An aspartate stands out in this site: it sits with a glycine in a short loop, with a strand on either side. The target is the ferredoxin from Alcaligenaceae, a family of bacteria; the binder is an antibody Fv. Every structure and binding outcome here is computed, and none has been measured.

Target: MTTPAAGLSRNADEPQGDGAPGARHRIELCRDSSCQAMGGDRLANHVRKKLGCEFHSHSCDGVFALEPVDCLGLCARSPGMLIDGIPYAQLTPRRFDKILDYIRKAAS

Starting binder: VH: EVQLVESGGGLVQPGGSLRLSCAASGYTSRRSFTNWVRQAPGKGLEWVGWINEGSGRTTYAADFKRRFTFSLDTSKSTAYLQMNSLRAEDTAVYYCAKISADSGEFIAALGVWGQGTLVTVSS VL: DIQLTQSPSSLSASVGDRVTITCSASQDIFYQLNWYQQKPGKAPKVLIYFNDRLLSGVPSRFSGSGSGTDFTLTISSLQPEDFATYYCQQAELRRWTFGQGTKVEIK

A model of the two together, with the target as the first chain:
């Protein structure tokens, strides 16, 4: 399933806090303007490329859902995100990839 | 604001089963986790695992994943810890705890704790 | 899983002393380290999150420092109410772990 995020959505519009069928791992990336100024846009671009999806969608394998979130209160240590509801501060693309790999390994 | 009360502890024989409850009152976010942490008498804190209250997803510390099961009853704002095949070394005070917010920010730390409930496993 | 090793396991100190407790992680946990205080018969309470962020209401004599694998909790001037056991805890990987604890006793 390779539907672009524009004009079509692959996630259920009203699932209870998950962005995809089957209650996948939920990634909520902070989109506050202060986080974006601290490298949040670069991180967001990396995350979309790594997952192969846009916000409000899920990765093609259905393992991860990607959602935006308002300020997490982590602005002094941005960029931040929630992964499965757990807040992370000062994320980099490399660190994000390591966290993702750990989740995928633990699922096997 | 959020308060947690554990219950269901008591004396049980080795090999037995016991279900602990963690009742929450006050505001709870769908982004919340109910964590279980235990402490054997005179020993340190040991993380047992958590359940994501929004997705129902669980994570167990390796030592517990075969014998302990988490569940939720969202209508009662209650999380459960089912313990099976209990051993003497499972004797501990069992706490439930939640991630808290501080002044509107989410914290990856356990800021709300219950009082604990004692589980004693002995013949 | 990430192992956290606290040092020392216990210490004796006088009121007014500067107390330093360390926590070493078996792998890089960046800033995802928390510190808890526990008094006998009570549930733990969090003092510090994200390595060096003080929770509201926690006295400023407590501070956290470090990053990566080596972390320190400092009490700049020990008070009578600070005699307790202190735990570090990591939140970098989804299987959270605690250090073994450091008991701070009155000298």
């Amino acid at each position: 399933m390779t539907t672009p995020a524009a004009g079509l959505s692959r996630n259920a519009d009203e699932p209870q806090g998950d962005g995809a069928p089957g209650a996948r791992h939920r990634i909520e990336l902070c989109r506050d303007s202060s986080c974006q100024a601290m490298g949040g846009d670069r991180l967001a671009n990396h995350v979309r490329k790594k997952l192969g999806c846009e916000f409000h969608s899920h990765s093609c394998d259905g393992v991860f859902a990607l959602e935006p979130v308002d300020c997490l209160g982590l602005c002094a240590r941005s960029p931040g995100m929630l992964i499965d509801g757990i807040p992370y501060a000062q994320l980099t693309p490399r660190r994000f990839d390591k966290i993702l790999d750990y989740i995928r390994k633990a699922a096997s | 604001e959020v308060q947690l009360v554990e219950s269901g502890g008591g004396l049980v024989q080795p090999g037995g089963s016991l279900r602990l409850s963690c009742a929450a009152s006050g505001y709870t976010s769908r982004r919340s986790f109910t964590n279980w942490v235990r402490q054997a008498p005179g020993k340190g804190l040991e993380w047992v695992g958590w359940i994501n209250e929004g997705s129902g997803r669980t994570t167990y510390a390796a030592d517990f994943k075969r014998r302990f099961t988490f569940s939720l009853d969202t209508s009662k704002s209650t999380a459960y810890l089912q313990m099976n095949s209990l051993r003497a070394e499972d004797t501990a005070v069992y706490y439930c705890a939640k991630i808290s917010a501080d002044s509107g920010e989410f914290i990856a730390a356990l800021g709300v704790w219950g009082q604990g409930t004692l589980v004693t496993v002995s013949s | 899983d990430i192992q956290l090793t606290q040092s020392p396991s216990s210490l004796s100190a006088s009121v007014g002393d500067r107390v330093t407790i360390t926590c070493s992680a078996s792998q890089d946990i960046f800033y995802q380290l928390n510190w808890y205080q526990q008094k006998p018969g009570k549930a733990p309470k969090v003092l510090i999150y994200f390595n060096d962020r003080l929770l509201s209401g926690v006295p400023s004599r407590f501070s956290g420092s470090g990053s990566g694998t080596d972390f320190t909790l400092t009490i700049s001037s020990l008070q009578p109410e600070d005699f307790a056991t202190y735990y570090c805890q990591q939140a970098e990987l989804r299987r959270w772990t605690f250090g073994q604890g450091t008991k701070v006793e009155i000298k």

Numbering runs sequentially along each chain. The aspartate is D84. In the starting model, VH N52 hydrogen-bonds to its backbone and VH F33 lies against it. Around it, VH R31 pairs with E28, VL D52 with R77, and VL E92 with R95 on a helix. VH F106 covers L72, L82 and P87. Each variant below changes the incumbent, the best design so far.

## Variant 1: VH F33→I

Could you give a best estimate of whether F33→I, in CDR-H1, strengthens, weakens or preserves binding to the ferredoxin?

Result: Strengthens, by this prediction, so isoleucine is carried forward. F33 rests on D84, G85 and I86; I33 keeps G85 and I86. VH W50 now reaches I86, and VH R57 forms a salt bridge with D84. Perhaps the smaller side chain leaves its neighbours more room.

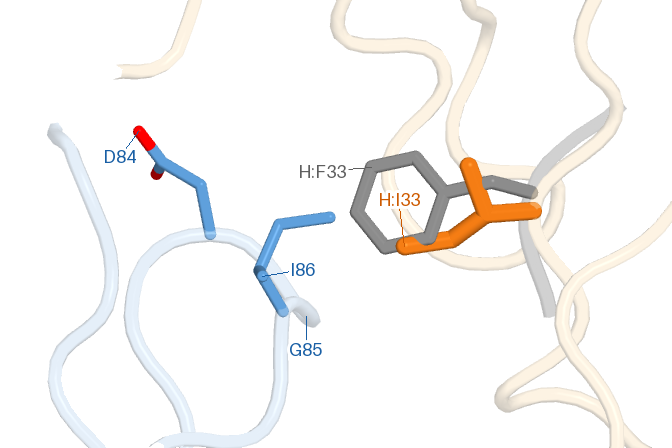
Close-up of VH F33→I near D84, G85 and I86, with the old side chain gray, the new one orange and target residues blue; the old binder is laid onto the new pose. Throughout, dashed lines are the polar contacts of just the one model drawn; the text counts only contacts that most of the models share.

## Variant 2: VL F50→Y

What verdict would you give F50→Y, in CDR-L2, for binding the target?

Result: Neutral; predicted binding is flat, and the incumbent stays. F50 lies against L74 and A89, while Y50 keeps only A89. VL R94 also loses its salt bridge with D84. The aromatic ring is retained, which may be what matters most here.

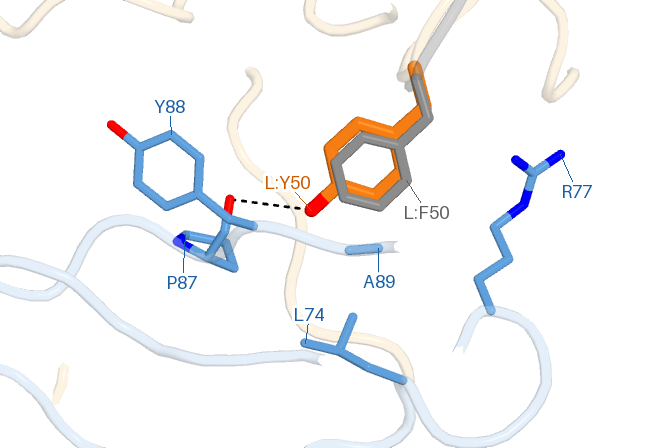
Close-up of VL F50→Y with L74, R77, P87, Y88 and A89.

## Variant 3: VH G104→H

Does G104→H, in CDR-H3, make this a weaker binder of the target?

Result: No, predicted binding is about unchanged, and the incumbent stays. Glycine only grazes L72 and G73, and so does histidine. Elsewhere, VH R57 gains a hydrogen bond to H25. The larger side chain seems to find little new to hold.

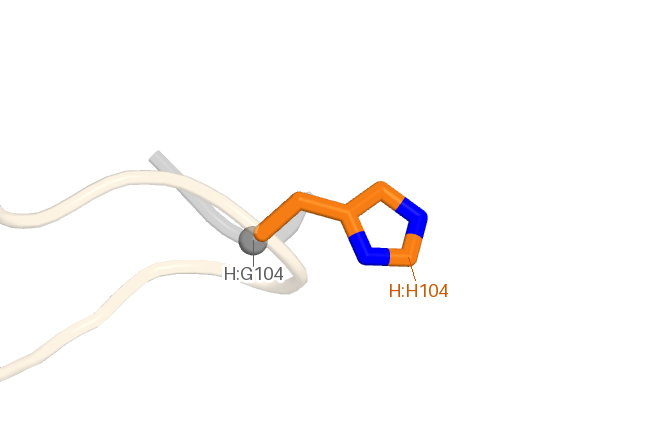
Close-up of VH G104→H, where no target residue is close enough to be drawn.

## Variant 4: VL L93→S

What is the expected binding outcome of L93→S, in CDR-L3, relative to the incumbent?

Result: Likely improved, so serine is carried forward. Both L93 and S93 touch Y102 on the target's helix. With serine, VL I2 also rests on Y102, VL Q27 hydrogen-bonds to it, and VL R94 hydrogen-bonds to H25. The backbone hydrogen bond from VL E92 to Y88 is lost. A smaller residue may let neighbours share Y102.

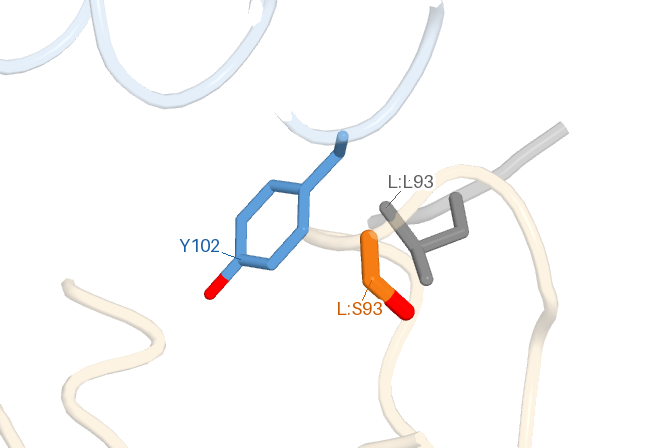
Close-up of VL L93→S with Y102.

## Variant 5: VH R57→L

Would R57→L, in CDR-H2, tighten or loosen the grip on the target?

Result: Neither, as predicted; the incumbent stays. R57 forms a salt bridge with D84, hydrogen-bonds to the backbone of R24, and lies against H25 and D84. Leucine gives up both polar contacts but still covers H25 and D84. That retained coverage may offset the loss.

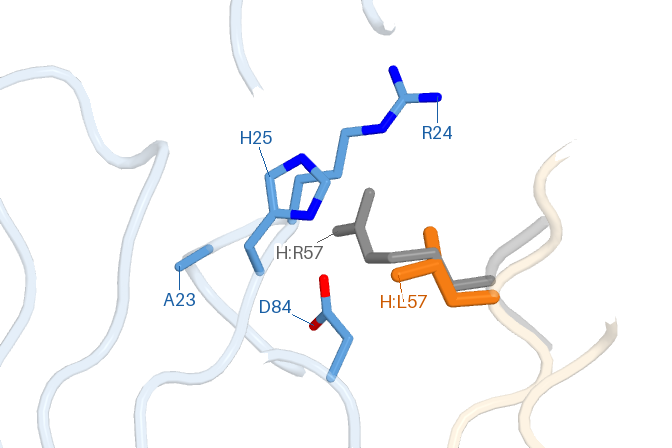
Close-up of VH R57→L with A23, R24, H25 and D84.

## Variant 6: VH R30→H + VL W96→F

How would R30→H in CDR-H1, together with W96→F in CDR-L3, change the interaction with the target?

Result: The pair is predicted to weaken it, so neither edit is kept. R30 only skims E14, and H30 has no lasting contact. F96 still sits on I86, as W96 does, but VL R94 no longer lies against D84 and A106. Phenylalanine is smaller than tryptophan, which may matter, yet this variant cannot say which edit does the harm.

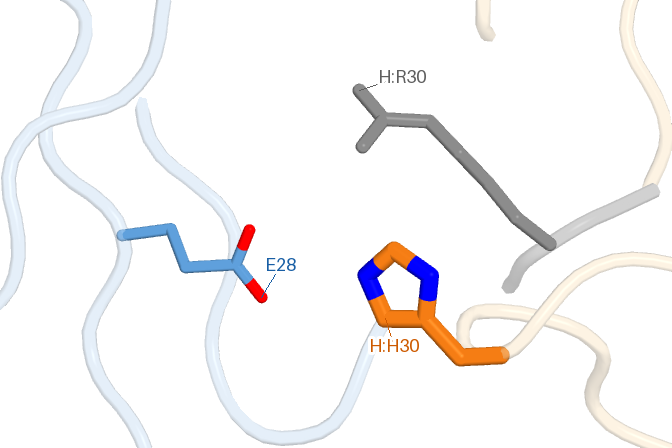
Close-up of VH R30→H with E28, the old binder laid onto the new pose.

## Variant 7: VL F30→L

Could you give a best estimate of whether F30→L, in CDR-L1, strengthens, weakens or preserves binding?

Result: Weakens, and by a large margin, on this prediction; phenylalanine stays. F30 lies across R95 and K98 on the helix. The model does not place the leucine variant reliably, so its contacts cannot be read. Leucine is greasy but has no aromatic ring, a plausible reason for the drop.

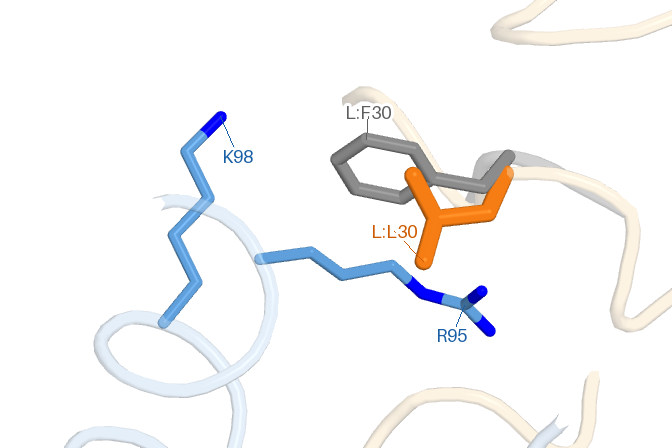
Close-up of VL F30→L with R95 and K98, the variant laid onto the earlier design's pose.

## Variant 8: VL D52→N

What verdict would you give D52→N, in CDR-L2, for binding the target?

Result: Unfavourable; predicted binding falls sharply, and aspartate stays. D52 forms a salt bridge with R77, whereas N52 has no lasting contact. VH W50 also leaves I86, and VH R57 leaves H25 and D84. Asparagine is similar in size but uncharged, so the lost charge pairing is the likely cause.

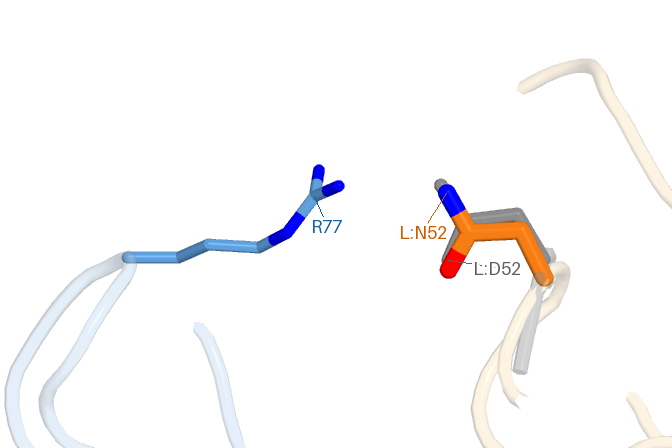
Close-up of VL D52→N with R77.

## Variant 9: VH E53→Q

Does E53→Q, in CDR-H2, make this a weaker binder of the target?

Result: No, predicted binding is about the same, and the incumbent stays. Neither glutamate nor glutamine has a lasting contact with the ferredoxin. Removing a charge that meets no partner would be expected to matter little.

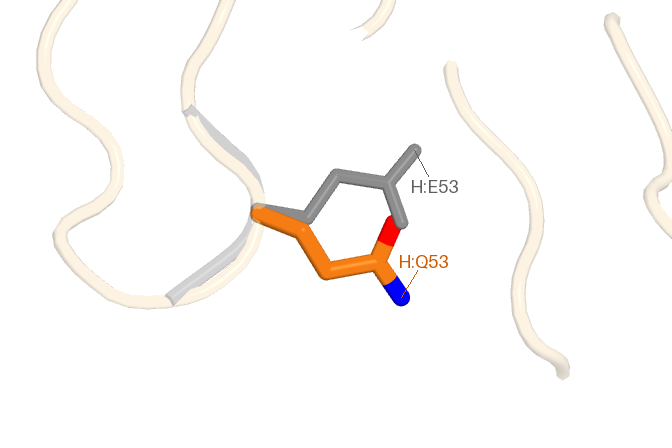
Close-up of VH E53→Q, the old binder laid onto the new pose, where no target residue is close enough to be drawn.

## Variant 10: VH E105→R

What is the expected binding outcome of E105→R, in CDR-H3, relative to the incumbent?

Result: Likely impaired, and badly, so glutamate stays. E105 rests on G73 and L74; R105 keeps only G73. Away from the edit, VL I2 leaves Y102 and VL F30 leaves K98. The edit reverses the charge, which may suit this region poorly, although the model shows no charged partner for either residue.

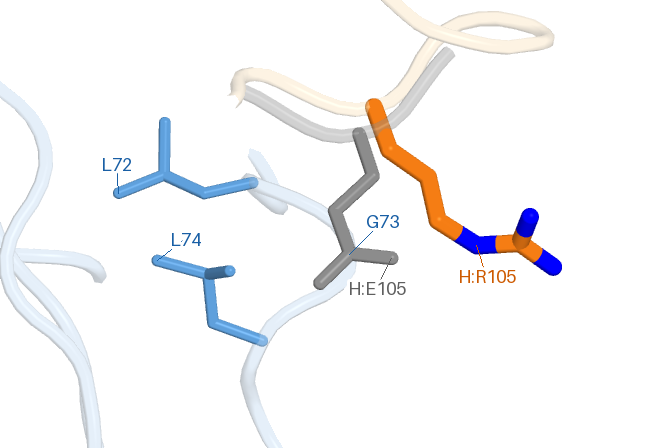
Close-up of VH E105→R with L72, G73 and L74.

## Variant 11: VL Y31→F

Would Y31→F, in CDR-L1, tighten or loosen the grip on the target?

Result: Neither, by prediction; the incumbent stays. Tyrosine and phenylalanine both lie against Q90. The edit removes only a hydroxyl, which makes no hydrogen bond to the target in the model, so it is probably dispensable.

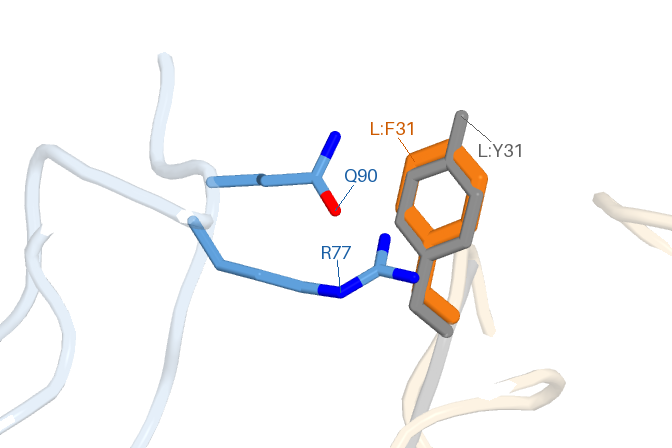
Close-up of VL Y31→F with R77 and Q90.

## Variant 12: VL F30→Y

How would F30→Y, in CDR-L1, change the interaction with the target?

Result: It likely wouldn't change it, and the incumbent stays. F30 covers R95 and K98, while Y30 keeps R95 alone. Unlike the leucine tried here earlier, tyrosine retains an aromatic ring, which may explain why it is tolerated.

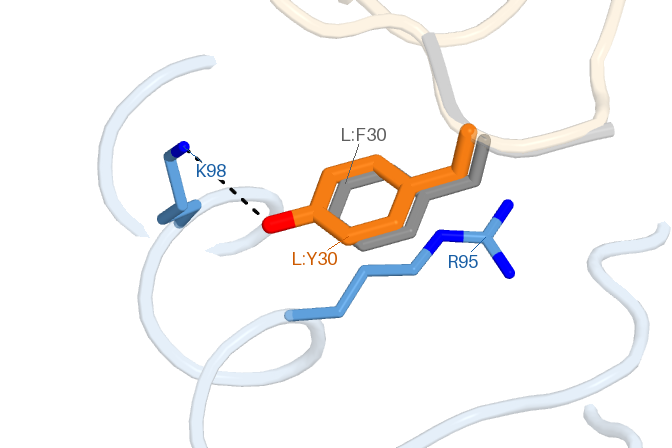
Close-up of VL F30→Y with R95 and K98.

## Variant 13: VH I99→L + VL S93→A

Could you give a best estimate of whether I99→L in CDR-H3, together with S93→A in CDR-L3, strengthens, weakens or preserves binding?

Result: Strengthens, by this prediction, so both edits are carried forward. I99 brushes I86; L99 lightly meets G85, I86 and P87. A93 still touches Y102, as S93 does. VL F50 gains R77 and Q90, and VL F30 trades K98 for Q90, while VL Y31 leaves Q90 and VL Q32 leaves Y88. Both new residues are nonpolar, but the credit cannot be divided between them.

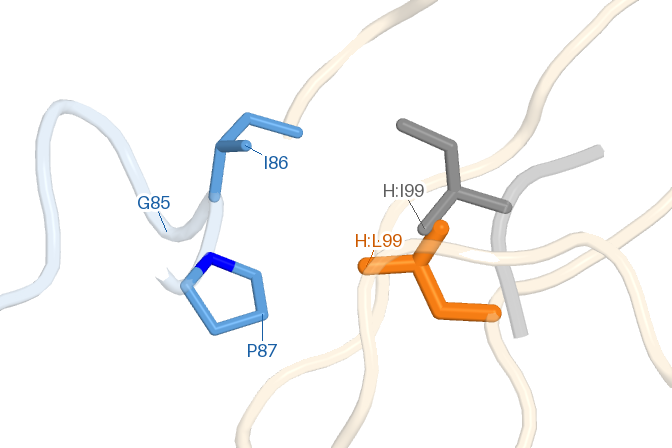
Close-up of VH I99→L with G85, I86 and P87.

## Variant 14: VH I107→K

What verdict would you give I107→K, in CDR-H3, for binding the target?

Result: Neutral; predicted binding is flat, and the incumbent stays. Isoleucine and lysine each come only lightly near P87. Nearby VL contacts rearrange: Y31 regains Q90 and Q32 regains Y88, while F30 and F50 leave Q90. With so little contact at the edit itself, even a new charge seems to cost little.

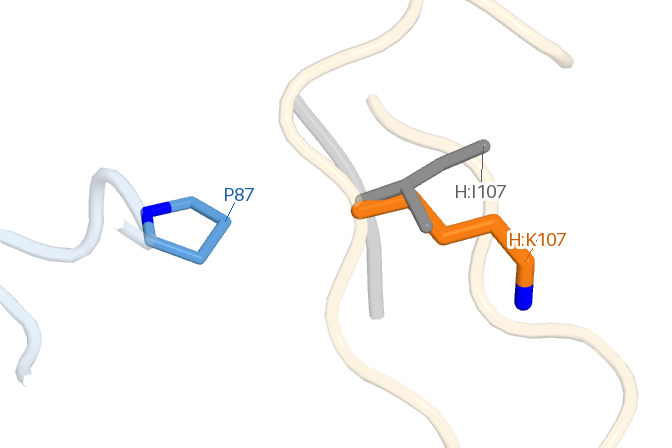
Close-up of VH I107→K with P87.

## Variant 15: VH R31→G + VL R53→N

Does R31→G in CDR-H1, together with R53→N in CDR-L2, make this a weaker binder of the target?

Result: Yes, far weaker by prediction, so both arginines stay. R31 forms a salt bridge with E28 and lies against L82; G31 holds neither. R53 lies along R77 despite their like charges, and N53 only skims it. Losing the charge pair with E28 is the likelier cause, but the two edits are not separated.

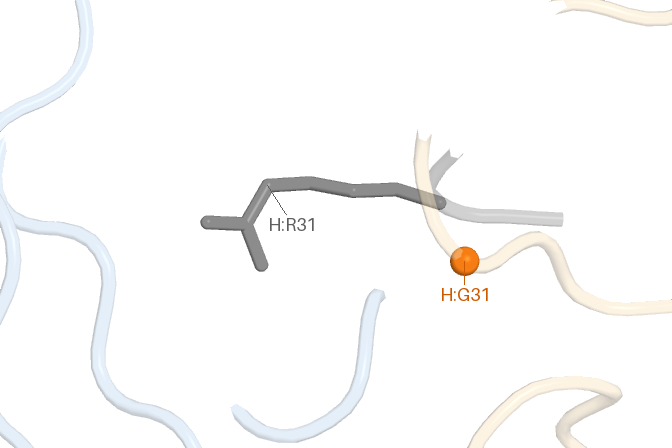
Close-up of VH R31→G, the old binder laid onto the new pose, where no target residue is close enough to be drawn.

## Variant 16: VH S55→N

What is the expected binding outcome of S55→N, in CDR-H2, relative to the incumbent?

Result: Likely impaired, so serine stays. S55 grazes G7 and R10; N55 lightly meets Q16, R24 and D84 instead. VH R57 loses its salt bridge and packing with D84 and its hydrogen bond to the backbone of R24. The bulkier asparagine may disturb R57, but R57→L gives up the same polar contacts without a predicted penalty, so their loss alone is not a full explanation.

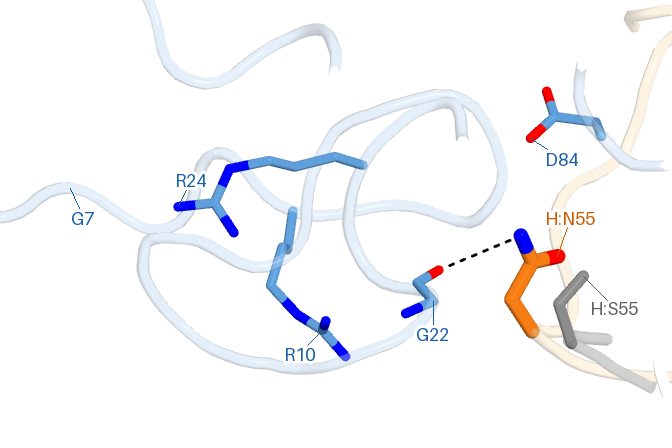
Close-up of VH S55→N with G7, R10, G22, R24 and D84.

## Variant 17: VL Y31→N

Would Y31→N, in CDR-L1, tighten or loosen the grip on the target?

Result: Neither, as predicted; the incumbent stays. Tyrosine and asparagine both come only lightly near Q90. VL F30 leaves Q90, and the salt bridge between VL D52 and R77 is absent from this model. The contacts do not explain why that absence costs nothing here.

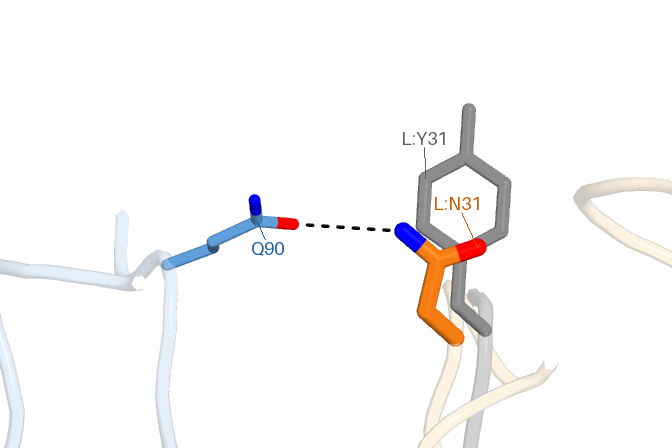
Close-up of VL Y31→N with Q90.

## The final design

The overall best is the incumbent left by variant 13. It differs from the start by VH F33→I, VH I99→L and VL L93→A, the last reached through serine. It is predicted to bind far better than the start.

Final binder: VH: EVQLVESGGGLVQPGGSLRLSCAASGYTSRRSITNWVRQAPGKGLEWVGWINEGSGRTTYAADFKRRFTFSLDTSKSTAYLQMNSLRAEDTAVYYCAKLSADSGEFIAALGVWGQGTLVTVSS VL: DIQLTQSPSSLSASVGDRVTITCSASQDIFYQLNWYQQKPGKAPKVLIYFNDRLLSGVPSRFSGSGSGTDFTLTISSLQPEDFATYYCQQAEARRWTFGQGTKVEIK

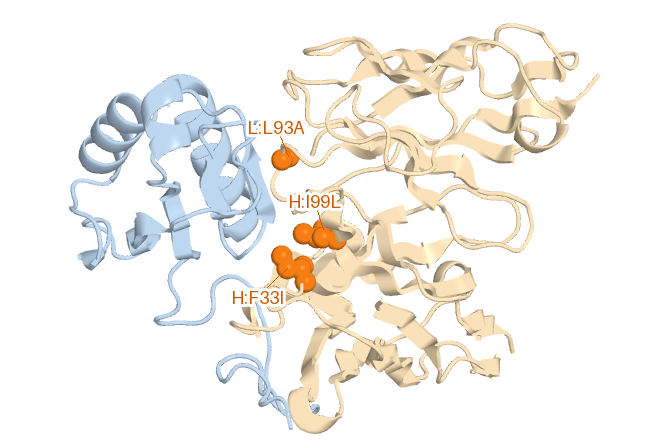
The whole final complex, target pale blue and binder pale orange, with the side chains that differ from the start as orange spheres.

## What this target wants from a binder

The predictions favor charge pairing at the edges of the site. An acid at VL 52 suits R77: asparagine there is predicted to be far worse, though the Y31→N model lacks the bridge at no cost. Arginine at VH 31 suits E28, with the caution that its removal was tested only alongside R53→N.

Against the helix, VL 30 needs an aromatic side chain: phenylalanine and tyrosine rank alike, and leucine falls far behind. VL 93, facing Y102, favors a small residue. Serine beats leucine, while alanine's gain came jointly with I99→L.

Facing G85 and I86, VH 33 prefers isoleucine to phenylalanine. VH 55 is better left as serine than enlarged to asparagine, and arginine is best avoided at VH 105. The loss from R30→H with W96→F has no clear owner, so both original residues are the safer choice.

Other positions look permissive to the edits tried: VH 53, 57, 104 and 107, and VL 31 and 50. VH 57 is the surprise, since leucine matches an arginine that pairs with D84. A visible contact is therefore a reason to test a position, not proof that it carries the binding.